The target is a bacterial nucleotidyl transferase of the AbiEii/AbiGii toxin family: MPSSSPGSLLARLAQALDEAGFRYAVTGGQALLLHSRPRTTLDVDVTVAGYPEDAGRLVETLRAAGIIPLPDDPLAFAHRHYVIPCLDGATGLRVDVTIGFTPYEMEALARAVTAPVMGCPVHYLAPEDLLVHKLVAWRPQDRVDAQELLRAQPHMDLAYVRRWLREFEKALGTRLRARLNRLLRDTRSS

The starting design is an 87-residue helical minibinder: MDADEVAEEIRDIMENYENPRFAAAKIIALLDEAEEGDIKEAIRSDPEYYEYVKNWLKLLLVLAKARGDEETAERARKMLEILEKVQ

The two are predicted to dock like this:
Amino acid sequence: MPSSSPGSLLARLAQALDEAGFRYAVTGGQALLLHSRPRTTLDVDVTVAGYPEDAGRLVETLRAAGIIPLPDDPLAFAHRHYVIPCLDGATGLRVDVTIGFTPYEMEALARAVTAPVMGCPVHYLAPEDLLVHKLVAWRPQDRVDAQELLRAQPHMDLAYVRRWLREFEKALGTRLRARLNRLLRDTRSS
Amino acid sequence: MDADEVAEEIRDIMENYENPRFAAAKIIALLDEAEEGDIKEAIRSDPEYYEYVKNWLKLLLVLAKARGDEETAERARKMLEILEKVQ
């Protein structure tokens, strides 16, 4: 049954968020699928601009769209962790909602790329910001994803990427620009 | 939770939760579900766990401080202290 695909969930989520007036961008594997050679991904990750006072309205919007928060007290969870882990009732797929409030998140959302899903405009993280996410996360699969993204997007604004990696290095103490340099060498050698 | 169960939970988080904030939330919840010794033993079982856990806890700490969320910041600091003892 095609009605249980990530596409129907994405369109429904995008429509609900747009109608409620939320700024958002789809991230993670669904954004990777848009910008590079795909790997199988079913779950949906989304960042929604907001602050704790918006969590109540965001939860109500999600529930009305059939997307059910998993925690017993999703507002308390959101206030403590700035995320709302959810399950889509129709598809059984996970929907992880990040409440985005940092200057970086606002910049990334302003740069979002729009693509249609089942005729509905859906906003996605730009390739540069997806690369930043992968460089920070740095799991084995994230390294693979980042490499494929660099290959698929040879004209990325790497100066923009390096600028934000420098800010993240200040906050985390991790040598993120070194990770990028390693991937660039490996991509050129392949 | 014993050390084996903690290790399985960390692997499950790594495999199934791409969202760094949700992953960090599940990691600090281990403080409520396992003893410090079992957490340390689980993290020692795989070097990848150390870097993964450290990365997200540092991110969560930065975010919590920016919001003035002292309870979350304290829990993140406690888990980071446990990590320092693993090495």

The site on the target spans a nonpolar strand surface (Val83 to Pro85), an aromatic patch (Tyr82, Phe101), a helical ledge (Val136, Ala137, Leu172) and a charged pocket (Arg39, Asp45, Lys134). All structures and binding effects described here come from computed models and their scoring, not from measurement.

What happens with E18T + N19D, in the loop after the binder's first helix? The variant underperforms badly in silico and is dropped. Originally, binder Glu18 forms salt bridges with the target's Arg39 and Lys134, and binder Asn19 hydrogen-bonds to target Thr98. The variant has no reliable placement, so its contacts are unknown. Losing the charge at 18 may matter, but neither mutation is tested alone.

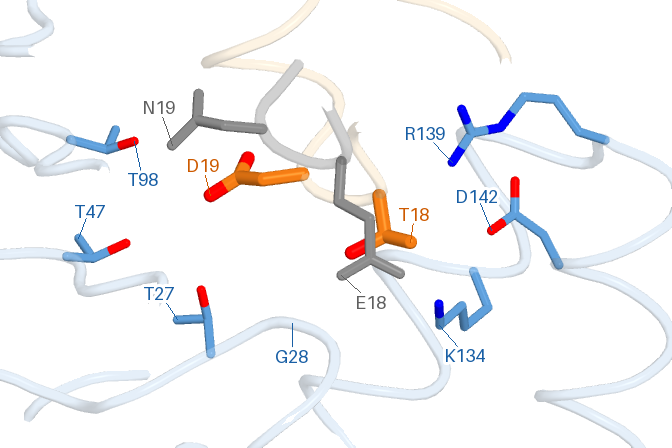
E18T + N19D near the target's Thr98, Lys134 and Arg139, with old side chains gray, new ones orange and target residues blue. The close-ups each come from a single predicted structure, whose polar contacts are dashed; the text follows the consensus of the predictions, so the two can differ.

How does V62P + R67H, in helix 4, compare with the start? It is far less likely to bind, by the model, and is set aside. Binder Val62 rests on target Ala171, and binder Arg67 on target Pro52, Tyr82 and Phe101. Again the variant cannot be placed with confidence. Proline disrupts helices and histidine lacks arginine's reach, so either could be responsible.

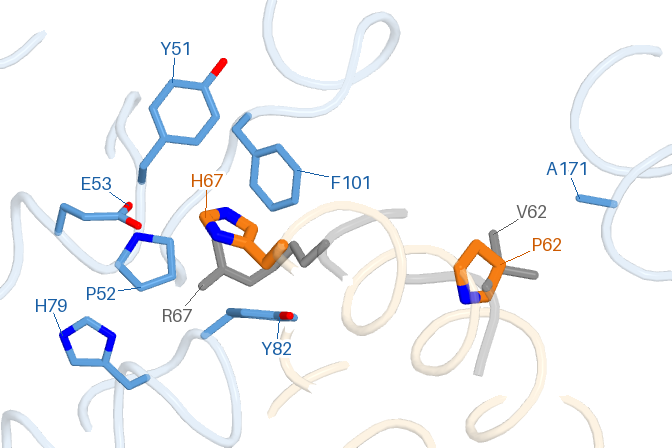
V62P + R67H with the target's Pro52, Tyr82, Phe101 and Ala171.

What does T72N do in helix 5? The calculation strongly favors it, and it becomes the current lead. Binder Thr72 hydrogen-bonds to the backbone of target Arg80. Asparagine keeps that bond and adds one to target Tyr82, while binder Arg75 settles against Arg80. An amide reaches farther than a hydroxyl and has separate donor and acceptor groups, which probably lets it bridge both partners.

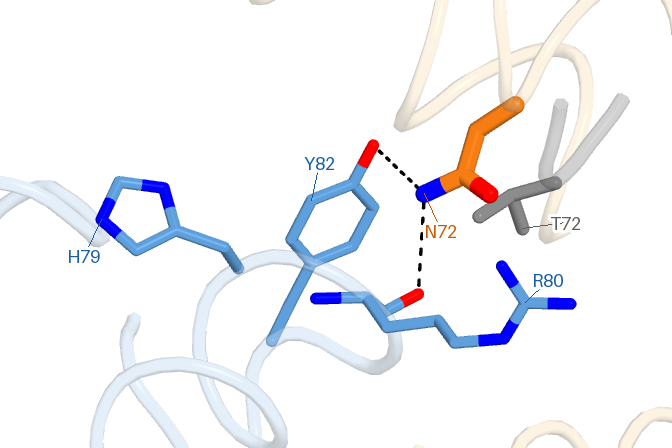
T72N with the target's His79, Arg80 and Tyr82.

How does the loop respond to E18D + N19E? This variant outperforms the current lead in silico and replaces it. Binder Asp18 keeps the salt bridges to the target's Arg39 and Lys134 while sitting farther from its like-charged Asp145. Binder Asn19 had only grazed the target in the previous lead, whereas Glu19 hydrogen-bonds to target His133 and the Gly28 backbone, despite the nearby Asp45. The acidic pair seems to fit the pocket better, though the credit cannot be divided.

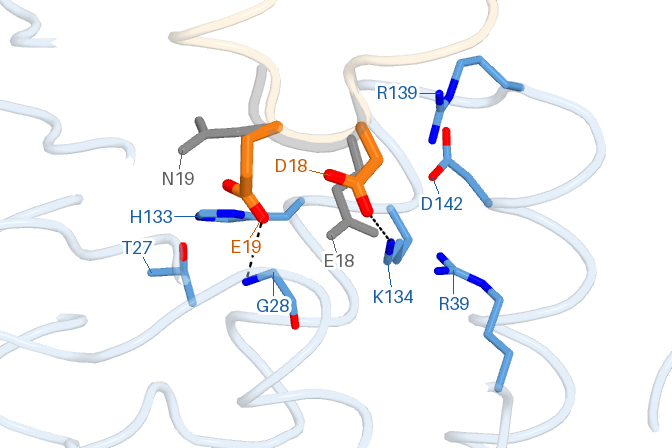
E18D + N19E with the target's Gly28, Arg39, His133 and Lys134.

What about E19Y at the same loop? It is predicted to be very harmful, so the binder keeps Glu19. Tyrosine lies against the target's Thr27, Thr98 and His133 and hydrogen-bonds to Thr47, but gives up the bonds to His133 and Gly28. A bulky ring appears to be a poor substitute for a flexible carboxylate in this polar pocket.

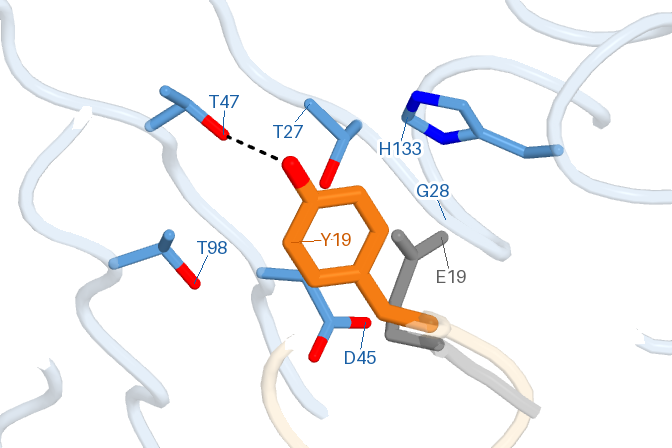
E19Y with the target's Thr27, Gly28, Thr47, Thr98 and His133.

How does L63A + A66S fare in helix 4? The model finds it more likely to bind, and it is carried forward as the current lead. Binder Leu63 touches the target's Tyr82 and Phe101, but Ala63 touches only Phe101, which position 66 merely brushes before and after. Elsewhere, binder Met14 gains packing on target Arg139 and binder Tyr17 on target Asp96, while the Asp18 salt bridge to target Lys134 lapses. Less bulk at 63 may let the binder seat differently, although the serine could contribute.

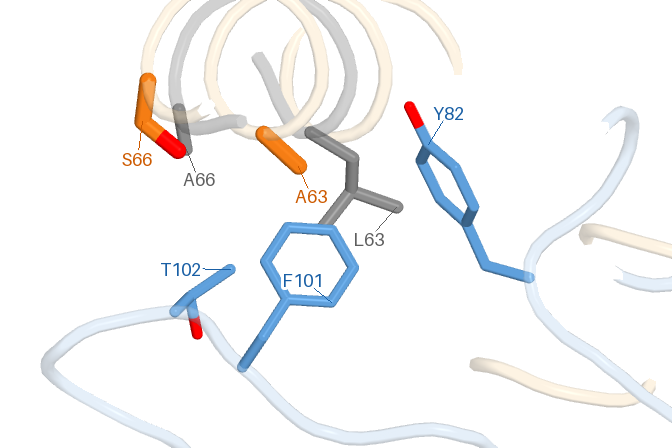
L63A + A66S with the target's Tyr82, Phe101 and Thr102.

What follows from R67L, at the end of that helix? The calculation disfavors it, and the current lead stands. Leucine preserves the packing on the target's Pro52, Tyr82 and Phe101 and adds Tyr51, but cannot form the salt bridge that binder Arg67 now makes with target Glu53. Arginine probably suits this spot because it offers both a nonpolar stem and a charged tip.

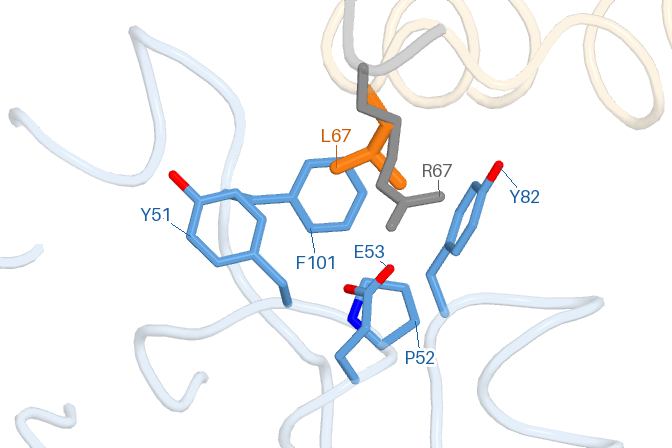
R67L with the target's Tyr51, Pro52, Glu53, Tyr82 and Phe101.

What is the effect of Y52S, earlier in helix 4? The variant falls far short of the current lead in silico. Binder Tyr52 covers the target's Ala137 and Arg139, whereas serine hardly reaches Ala137 and Trp138. Binder Trp56 shifts from target Val136 toward the vacated surface, apparently without making up for the missing ring.

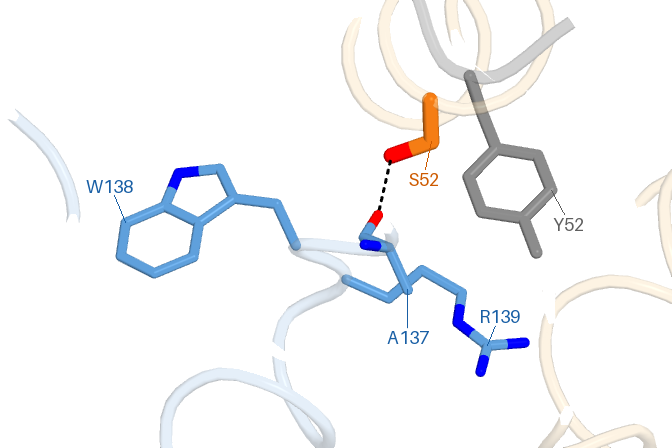
Y52S with the target's Ala137, Trp138 and Arg139.

How does Y17R + W56F, in the loop and helix 4, turn out? The pair is predicted to be harmful and is not kept. Binder Tyr17 packs on the target's Arg94 and Asp96. Arginine instead forms salt bridges with Asp43 and Asp96, but brings positive charge close to Arg94. Meanwhile, binder Phe56 contacts target Ala137 and Arg139 in place of Val136. Either charge repulsion or altered packing could outweigh the new bridges.

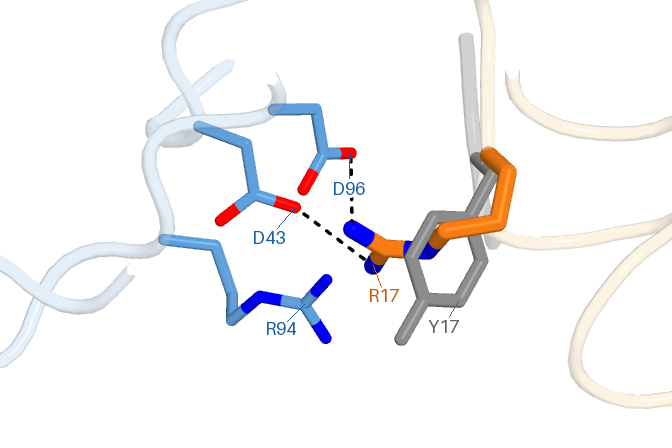
Y17R with the target's Asp43, Arg94 and Asp96.

What comes of K26Y + L60F, in helices 2 and 4? The model rates it less likely to bind than the current lead, which stays. Binder Lys26 has no lasting target contact, while Tyr26 reaches target Phe77. Binder Phe60 adds target His81 to the Tyr82 contact that leucine makes. However, binder Tyr17 comes away from target Arg94 and Asp96, suggesting that the added rings disturb packing elsewhere.

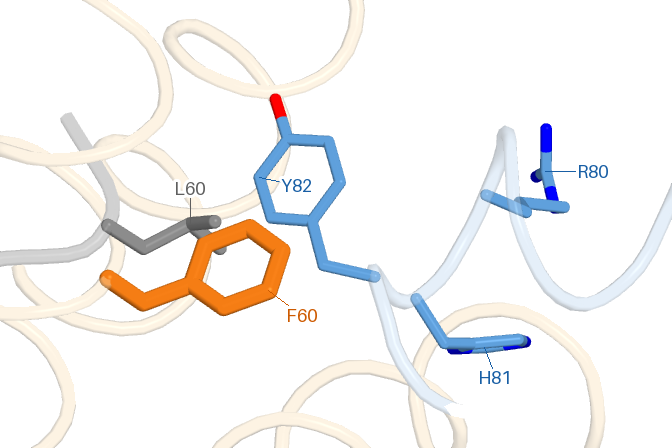
L60F with the target's Arg80, His81 and Tyr82.

And I10L + K26Y, in helices 1 and 2? This combination is heavily disfavored by the calculation and is discarded. Binder position 10 has no steady contact with the target in either form, and Tyr26 only skims target Pro85 and Arg94. Binder Met14 loses its packing on target Arg139, and binder Asn16 and Tyr17 lose their hold on target Arg94. Leucine might shift helix 1 from within, but the mutated residues' own contacts do not explain so large a drop.

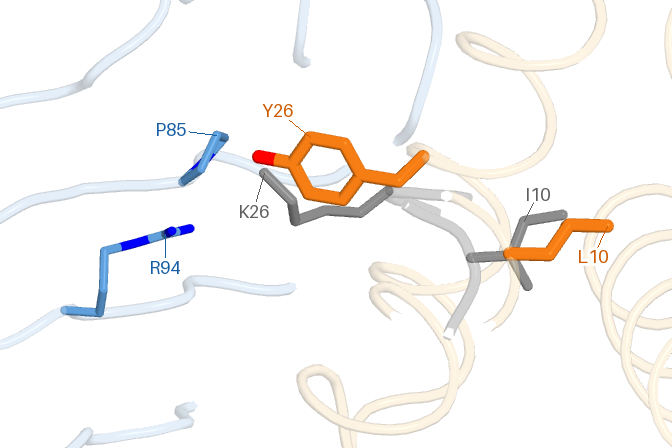
I10L + K26Y with the target's Pro85 and Arg94.

Where does K26Y + W56F land? It underperforms in silico, leaving the current lead in place. Binder Tyr26 now lies on the target's Phe77 and Pro85. Binder Phe56 moves from target Val136 to Ala137, and binder Tyr52 loses its own contact with Ala137. The smaller ring at 56 may unsettle this aromatic pair, though its effect cannot be separated from that of Tyr26.

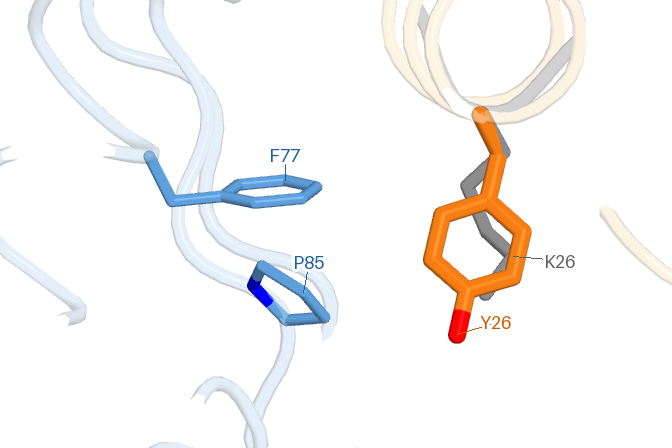
K26Y with the target's Phe77 and Pro85.

What does A29S do in helix 2? It is predicted to be harmless but no real help, so the binder retains Ala29. Both side chains sit against the target's Phe77 and His81. There seems to be room for a hydroxyl, but it finds no hydrogen-bond partner on the target.

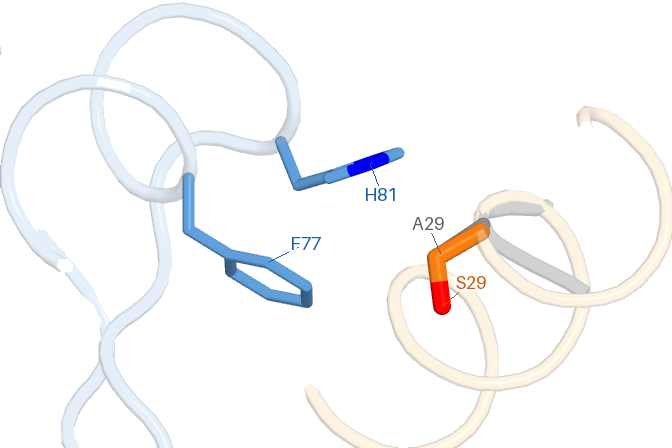
A29S with the target's Phe77 and His81.

How does A63I compare with the current lead? The calculation disfavors it, and alanine stays. Isoleucine extends the contact from target Phe101 to Tyr82 and Thr102. Farther along helix 4, however, binder Asn55 and Leu59 lose their packing on target Leu172, and binder Glu48 leaves target Pro140. Bulk at 63 may prop the helix away from the target, which would also fit the earlier gain when Leu63 was replaced.

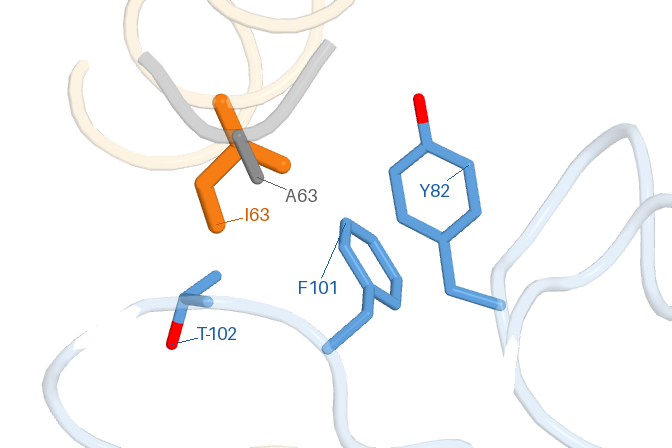
A63I with the target's Tyr82, Phe101 and Thr102.

What happens with F22M + L59I, in helices 2 and 4? By the model, the variant is less likely to bind, and it is passed over. Binder Phe22 spreads across the target's Val83, Ile84, Pro85, Asp96 and Val97, whereas methionine misses Ile84 and Val97. Binder Ile59 keeps target Leu172 but loses Phe168. Both mutations thin the nonpolar packing, so either may account for the decline.

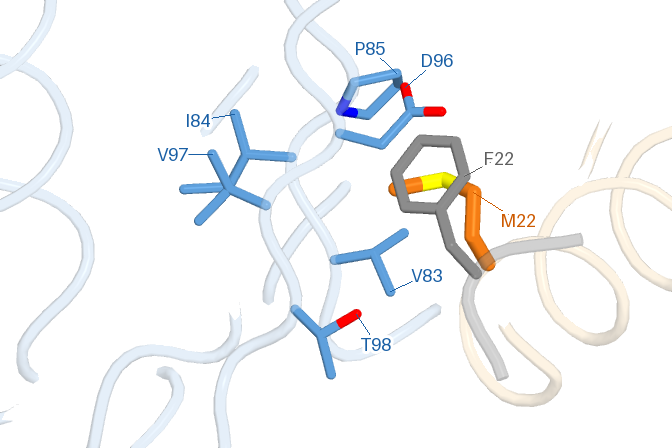
F22M with the target's Val83, Ile84, Pro85, Asp96 and Val97.

How does Y17R + K26Y perform? It is predicted to be harmful, and the current lead is unchanged. Binder Arg17 again pairs with the target's Asp43 and Asp96 while crowding Arg94, and binder Tyr26 packs on target Phe77 and Pro85. Binder Glu19 loses a hydrogen bond to target Thr27, and binder Asp18 its packing on target Gly29. The new contacts seem to come at the expense of the loop's fit.

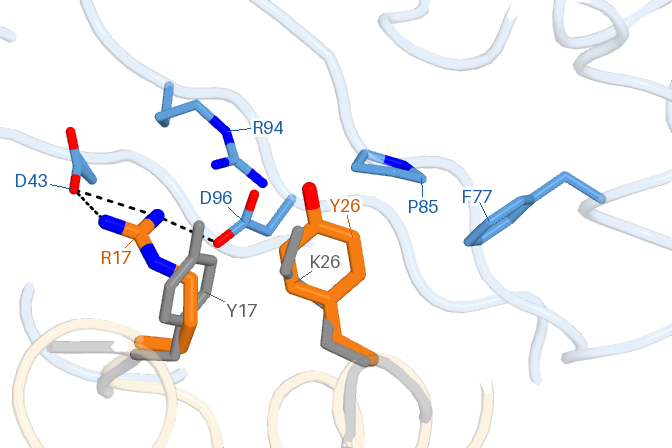
Y17R + K26Y with the target's Asp43, Phe77, Pro85, Arg94 and Asp96.

The best design carries E18D + N19E + L63A + A66S + T72N. It far outperforms the start in silico, with a confidently modelled interface: MDADEVAEEIRDIMENYDEPRFAAAKIIALLDEAEEGDIKEAIRSDPEYYEYVKNWLKLLLVAAKSRGDEENAERARKMLEILEKVQ

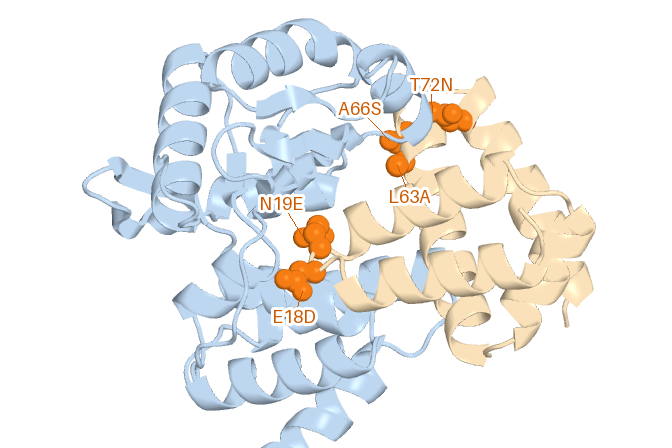
The final complex, with the target pale blue, the binder pale orange and side chains that differ from the start as orange spheres.

For this target, the predictions favor an acidic binder loop, with Asp18 pairing with target Arg39 and Glu19 hydrogen-bonding to target Thr27 and His133. They also favor an amide at binder position 72, linking the target's Tyr82 to its His79 and Arg80 backbone. Along helix 4, they prefer a ring at 52 over target Ala137 and Arg139, a small residue at 63 against target Phe101, and arginine at 67 to both pack and reach target Glu53.

The binder's Tyr17, Phe22, Trp56 and Leu59 supply further packing and look worth keeping, although their replacements are tested only in pairs. Binder position 29 accepts alanine or serine.

The calculations argue against tyrosine at 19, serine at 52, isoleucine at 63 and leucine at 67. Variants containing Arg17, Tyr26 or Pro62 are also disfavored, though none of these is isolated. An added contact is a poor guide by itself, since it often comes with losses elsewhere in the modelled interface.